Target, a DUF722 domain-containing protein from Vagococcus (possibly one domain of it): MSEQIKISNKARQHVREMLSDYPQMKKEMAELRHSLLTITEDGSNQFSVFEADTVIKIVSHEQIHFRSLALKVIDEVIGKATSETQAIIEFRYFNKESLSWVAISLKEEVRYSEDNCRKLEKKVVDEIAKRLGW

Starting nanobody: QVQLVESGGGLVQPGGSLRLSCAASGSVSDIADMGWYRQAPGEQRESVASMSSSGNIVYADSVKGRFTISRDNAKNTVALQMNSLKPEDTAVYYCHAFVIRGWRQGDYWGQGTQVTVSS

Structure prediction before any mutation:
Amino acid sequence: MSEQIKISNKARQHVREMLSDYPQMKKEMAELRHSLLTITEDGSNQFSVFEADTVIKIVSHEQIHFRSLALKVIDEVIGKATSETQAIIEFRYFNKESLSWVAISLKEEVRYSEDNCRKLEKKVVDEIAKRLGW
Amino acid sequence: QVQLVESGGGLVQPGGSLRLSCAASGSVSDIADMGWYRQAPGEQRESVASMSSSGNIVYADSVKGRFTISRDNAKNTVALQMNSLKPEDTAVYYCHAFVIRGWRQGDYWGQGTQVTVSS
């Protein structure tokens, strides 16, 4: 058997929670990106929002950086996956209501057994966990 | 896929007013931001006004108090009311949308409408 790095069940659970939150995180980051447009436009101190309440904004800025890095990893892993795997992740995590594995397996975009759908999803989850250092 | 169609540009004297309008069609539910950019000859395209889907508004400092952006989510339109126009407002004005769909995101642009402020 090959000696593969084992991803813990705890790490997989955390990745799956992030995937469930992903649509909302994208919306929140888009709002933040939008709110920052004025700072870069006037060429003034790019930390002007920062100086109004430095401690709170430093903490918020670090949380934004982590979310941005996590979203970038998710985007890269899913973007390199096959169209079938992308559809599986979309139906499972990015829909308004998560589809069951049976329902996903029957989709024309997928057409894999439930077990194969689970294996393809797990590969995505494990790769995300690996890139995040979990 | 989002299509943007502008209208309302033209020639106006300094101190005058114009109203630009932009209608979005296609995958409009994926639009996060809508707004207006402008580009004068030999210049970089710059943001003029933008509104997020939650209703937050950003204006360029050069247009604050003179320009007003509004958005009609039912009609998926965005408008720019431009008052107290100055020669330096002369540019091609572009409707802009920032679209997010899953891991894909992108900017969409209208064809532009010329605004000329000259006596």
């Amino acid at each position: 058997m090959s000696e593969q790095i084992k991803i813990s069940n705890k790490a997989r659970q955390h990745v799956r929670e992030m995937l469930s939150d992903y649509p909302q995180m994208k919306k929140e980051m888009a709002e933040l990106r939008h709110s920052l447009l004025t700072i870069t436009e006037d060429g003034s101190n790019q930390f002007s929002v920062f100086e109004a309440d430095t401690v709170i904004k430093i903490v918020s800025h670090e949380q934004i950086h982590f979310r941005s890095l996590a979203l970038k990893v998710i985007d890269e892993v899913i973007g390199k996956a096959t169209s079938e795997t992308q559809a599986i992740i979309e139906f499972r995590y990015f829909n308004k209501e998560s589809l069951s594995w049976v329902a996903i397996s029957l989709k024309e975009e997928v057409r894999y057994s439930e077990d194969n759908c689970r294996k393809l999803e797990k590969k995505v989850v494990d790769e995300i966990a690996k890139r995040l250092g979990w | 896929q989002v299509q943007l169609v502008e209208s309302g540009g033209g020639l106006v004297q300094p101190g005058g007013s114009l109203r630009l309008s932009c209608a979005a069609s296609g995958s409009v539910s994926d639009i996060a931001d809508m707004g207006w950019y402008r580009q004068a000859p030999g210049e970089q395209r710059e943001s003029v006004a933008s509104m997020s889907s939650s209703g937050n508004i950003v204006y360029a400092d050069s247009v604050k108090g003179r320009f007003t952006i509004s958005r009609d989510n039912a009609k998926n339109t965005v408008a720019l009311q431009m008052n107290s126009l100055k020669p330096e407002d002369t540019a091609v004005y572009y409707c802009h949308a920032f679209v997010i769909r899953g891991w894909r995101q992108g900017d969409y642009w209208g064809q532009g409408t010329q605004v000329t402020v000259s006596s």

The site is mostly helical. One stretch of the target presents Y22, K26, A30, E31, R33, H34, L37 and T38, and another runs from D75 to F94. The binder's CDR1 and CDR2 meet the region around H34, while CDR3 reaches across to the second stretch. Numbering is sequential along each chain, without an antibody scheme.

All structures here, and all verdicts on whether binding rises, falls or holds, are computed rather than measured. Each variant is compared with the parent sequence, the best design up to that point.

What do M51N and S54D do in the binder's CDR2? M51 grazes the target's H34, and S54 hydrogen-bonds to the target's E31.

Result: The modelled interface deteriorates sharply, with no reliable binding arrangement. Aspartate beside E31 may cause repulsion, but the loss of methionine could also matter.

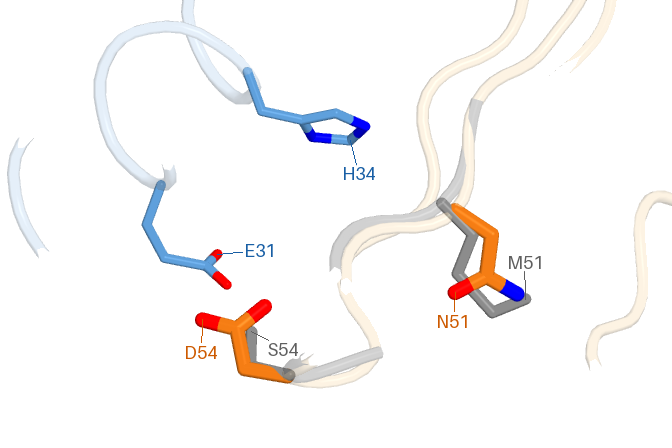
S54D and M51N near target E31 and H34, with the variant overlaid on the parent's pose, old side chains in gray, new ones in orange and target residues in blue. Here and below, any dashes link polar atoms that lie close in one sampled model; only those that persist from model to model count as bonds in the text.

How does the binder respond to D33L with S52T? Its D33 forms a salt bridge with target R33, its S52 hydrogen-bonds to target E31, and both rest against H34.

Result: Computed binding goes far down, and the binder has no clear placement. Leucine cannot form the salt bridge and threonine may crowd H34, so either could be responsible.

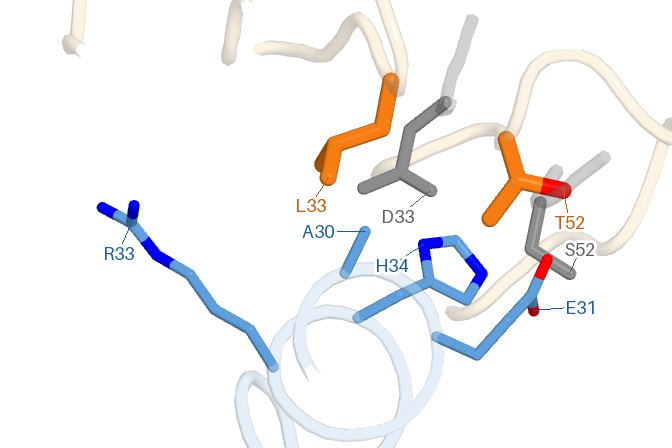
S52T and D33L beside target A30, E31, R33 and H34.

What follows from D33K, S53R and N56Q? Binder D33 pairs with target R33, while S53 brushes target E31 and N56 hydrogen-bonds to it.

Result: The combination is predicted to be very harmful, leaving the complex uncertain. Added positive charge near the target's R33 and K27 is a plausible, though unisolated, cause.

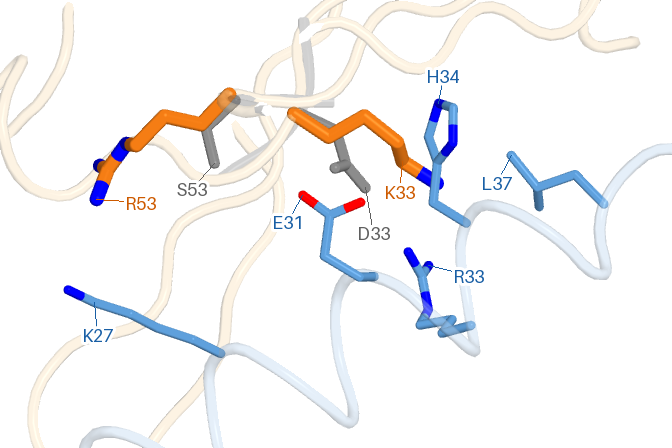
D33K and S53R, overlaid on the parent's pose, with target K27, E31, R33, H34 and L37.

What if D33L is paired with S50P? Binder D33 holds its salt bridge, and S50 lies against target H34, with hydrogen bonding that includes the backbone.

Result: The modelled interface deteriorates greatly, and no dependable pose emerges. Proline lacks both a hydroxyl and a backbone NH, which may compound the loss of the aspartate.

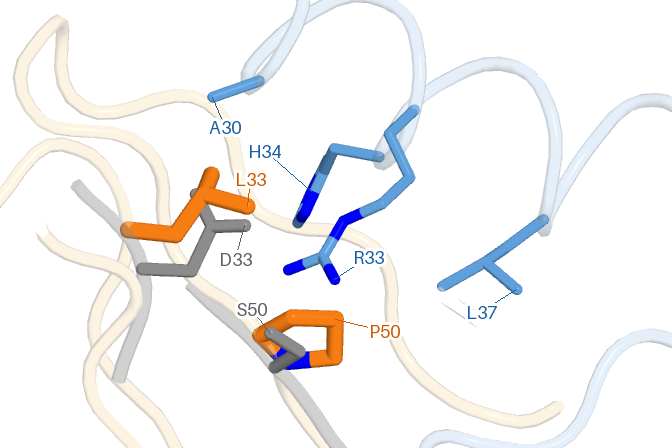
D33L and S50P near target A30, R33, H34 and L37.

How do S53G, I100L and G102L fare together? Binder S53 skims target E31, I100 leans on K26, and G102 makes a backbone hydrogen bond to Y22.

Result: Computed binding is about level, so the parent stays. The binder repositions, and G53 has no lasting contact. L100 meets K26, K27 and A30, while L102 touches Y22, P23 and F94 and makes backbone hydrogen bonds to Y22 and K26. Binder W103 loses its packing against E90, so gains and losses may cancel.

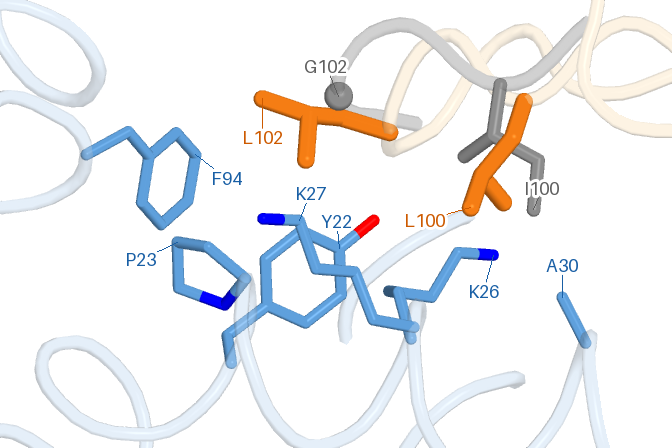
G102L and I100L with target Y22, P23, K26, K27, A30 and F94.

What comes of S50N, S52M and G102A? Both binder serines sit against target H34, hydrogen-bonding to H34 and E31 respectively, and G102 bonds to Y22 through the backbone.

Result: Computed binding drops steeply, without a trustworthy arrangement. Larger side chains may not fit beside H34, although the substitutions cannot be judged separately.

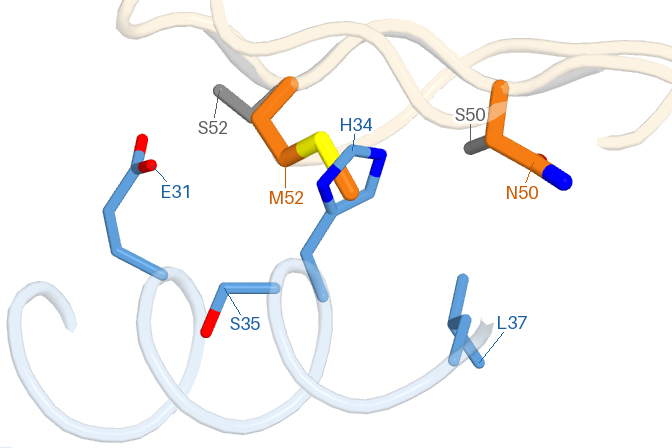
S52M and S50N, overlaid on the parent's pose, near target E31, H34, S35 and L37.

What does I100L do alone? The binder's isoleucine rests on target K26.

Result: It is predicted to be harmful. Leucine keeps K26 and adds A30, but binder S50 loses its backbone hydrogen bond to H34. The different branching may nudge the binder, a cost that the partner substitutions perhaps offset earlier.

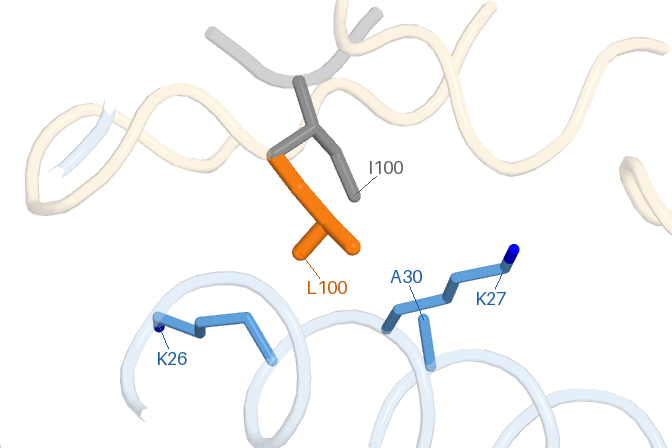
I100L beside target K26, K27 and A30.

What happens with G102P and Q105E in CDR3? Binder G102 has its backbone bond to target Y22, and Q105 only just reaches K26.

Result: The modelled interface improves, and this variant becomes the parent. P102 trades the hydrogen bond for packing against Y22, and E105 forms a salt bridge with K26, despite lying near the like-charged D75. Elsewhere, binder S47 gains hydrogen bonds to target G43 and N45, and N56 to H34, while S50's backbone bond and V58's contact with H34 disappear. Charge pairing, a stiffer loop or both may explain the gain.

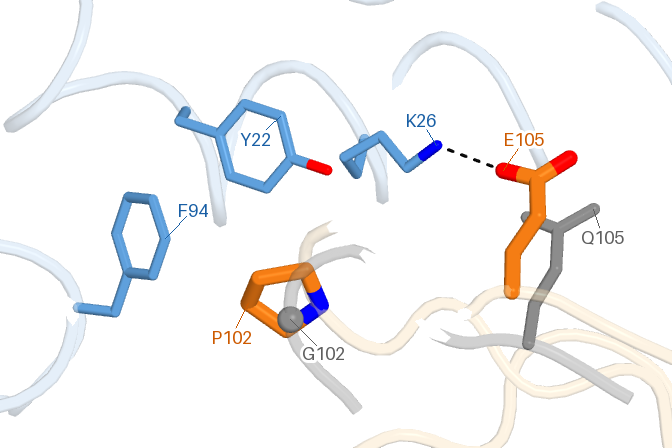
G102P and Q105E with target Y22, K26 and F94.

What is the effect of S52Y? The binder's serine hydrogen-bonds to target E31 and nestles against H34.

Result: Computed binding falls a long way, and the pose becomes unreliable. The ring probably needs more room than exists here, consistent with the poor showing of the threonine and methionine variants.

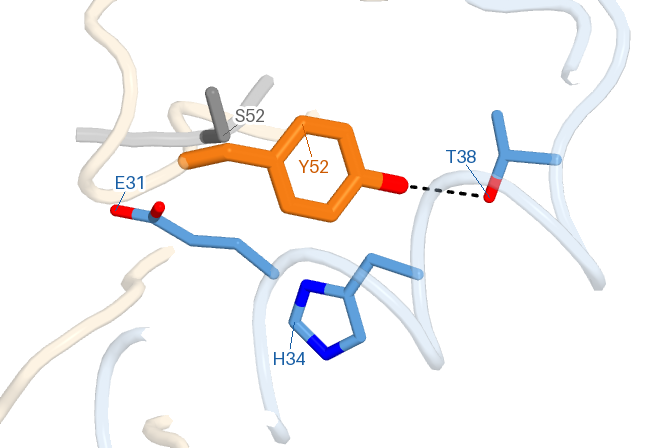
S52Y near target E31, H34 and T38.

And what of D33Y? In the current parent, binder D33 contacts target H34 but no longer bridges to R33.

Result: Computed binding goes up, and the substitution is carried forward. Y33 hydrogen-bonds to target R33 and lies against H34 and L37. The binder resettles, recovering the S50 backbone bond and V58 contact with H34 and the N56 bond to E31, while shedding framework contacts with target I39, G43 and N45. Tyrosine seems to suit this spot by combining a broad ring with a polar tip.

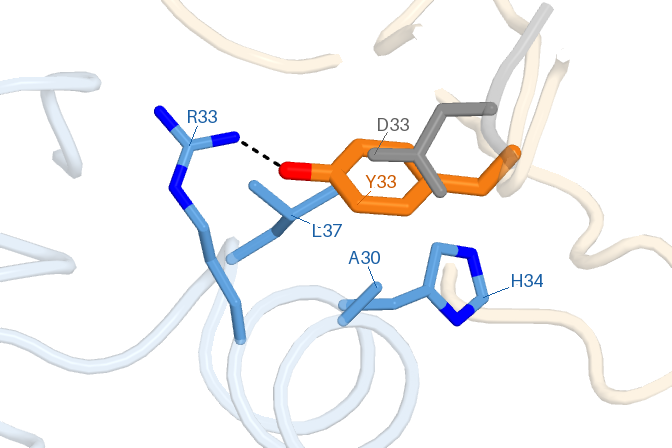
D33Y with target A30, R33, H34 and L37.

How does W103I change things? The binder's tryptophan touches target D75, I78, G79, Q86, E90 and F94, with backbone hydrogen bonds to Y22 and D75.

Result: The modelled interface deteriorates. I103 retains only I78 and Q86, suggesting that isoleucine is hydrophobic enough but too small to span this patch.

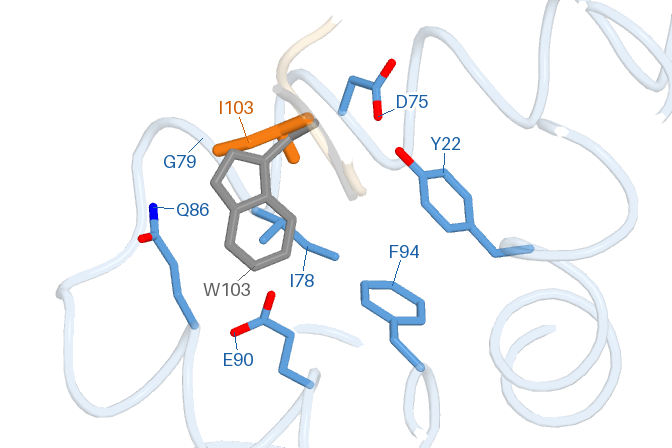
W103I among target Y22, D75, I78, G79, Q86, E90 and F94.

What does S50V bring? Binder S50 sits against target H34 and hydrogen-bonds to it.

Result: This single substitution is predicted to be severely harmful, with no convincing pose. Valine removes the hydroxyl and adds a branch. Taken with the proline and asparagine variants, this suggests a need for serine's small size and polarity together.

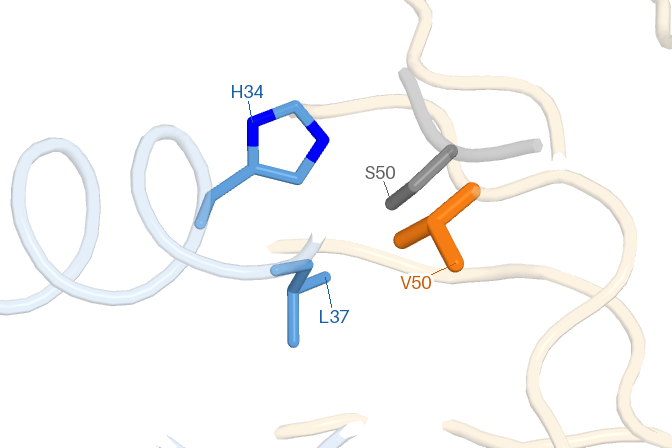
S50V beside target H34 and L37.

Where do Y33S and M51S lead? Binder Y33 engages target R33, H34 and L37, whereas M51 is at the fringe of H34.

Result: Computed binding goes down. S33 keeps only H34, and S51 remains marginal. The missing ring and its bond to R33 are the likelier cause, though an effect of M51S on the binder's fold cannot be excluded.

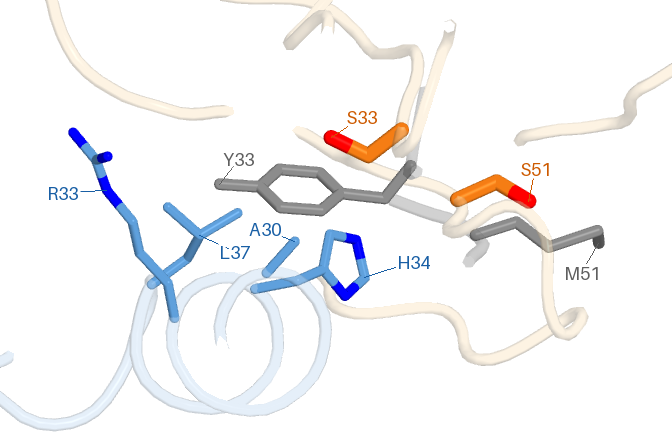
Y33S and M51S near target A30, R33, H34 and L37.

What do A32Q, N56S and R104F do together? Binder A32 brushes target A30, N56 hydrogen-bonds to E31, and R104 has no persistent partner.

Result: The set is predicted to be helpful and becomes the parent. Q32 settles against A30, S56 skims H34, and F104 lightly touches Y22, K26 and D75. Binder Y59 gains a backbone hydrogen bond to T38, while the S52 and N56 bonds to E31 and the I100 contact with K27 vanish. These mixed changes do not clearly explain the gain or single out a substitution.

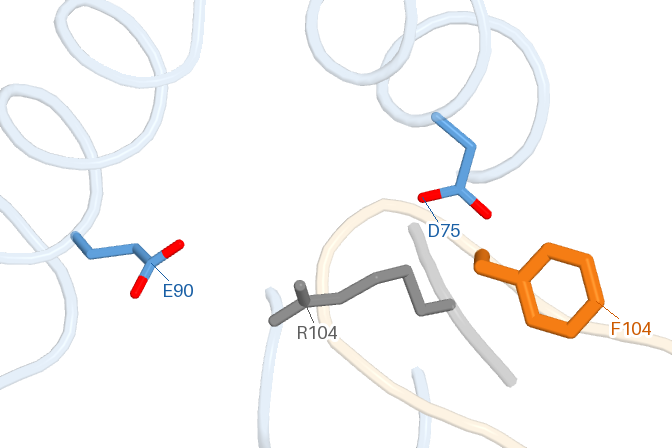
R104F with target D75 and E90.

How do Y33L, I57L and F98T play out? Binder Y33 hydrogen-bonds to target R33 and covers R33, H34 and L37, I57 grazes H34, and F98 lies over A30 and R33.

Result: The modelled interface deteriorates badly. L33 keeps only H34, L57 stays peripheral, and T98 has no stable contact. Binder Q32 loses A30 and Y59 its bond to T38. New contacts from I100 to A30 and a salt bridge from E105 to R33 do not compensate, probably because both aromatic rings around target R33 are gone.

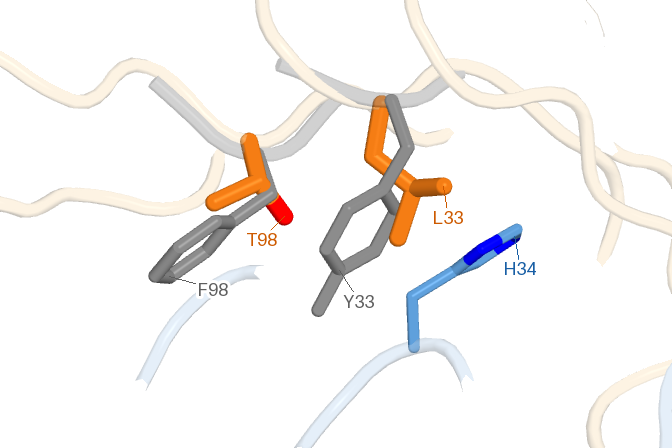
Y33L and F98T with target H34, the parent overlaid on the variant's pose.

The best design carries A32Q, D33Y, N56S, G102P, R104F and Q105E, and its computed binding is far better than the start's, with a confidently modelled interface: QVQLVESGGGLVQPGGSLRLSCAASGSVSDIQYMGWYRQAPGEQRESVASMSSSGSIVYADSVKGRFTISRDNAKNTVALQMNSLKPEDTAVYYCHAFVIRPWFEGDYWGQGTQVTVSS

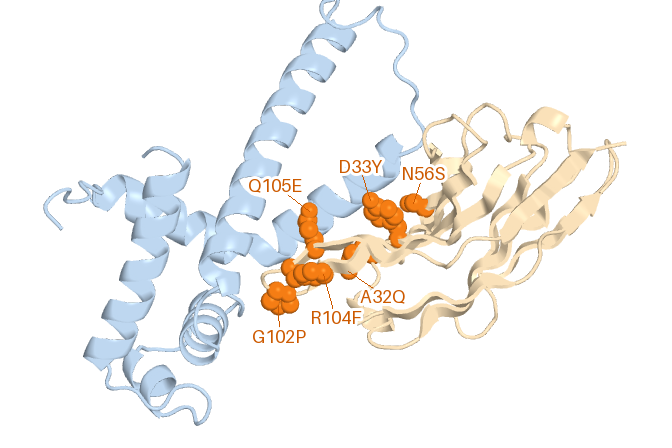
The whole final complex, with the target pale blue, the binder pale orange and side chains that differ from the start as orange spheres.

The predictions favor a binder that surrounds the target's R33 and H34 with aromatic rings and small polar residues. Binder position 33 does best with tyrosine, which reaches R33, H34 and L37, alongside F98 over A30 and R33. Positions 50 and 52 favor serine close against H34, with V58 and the Y59 backbone extending the contact to T38.

In CDR3, the predictions favor the large ring of W103 across the patch around target I78, Q86, E90 and F94, and isoleucine over leucine at 100. Acidic E105 and D107 pair with target K26 and R33. P102, Q32, S56 and F104 belong to the favored design, but like E105 they are tested only in combination.

The changes to avoid, by these predictions, are larger or branched residues at 50 and 52 and a small replacement for W103. Less certainly, because other substitutions accompany them, the same goes for leucine, serine or lysine at 33, threonine at 98, and an acid facing the target's E31.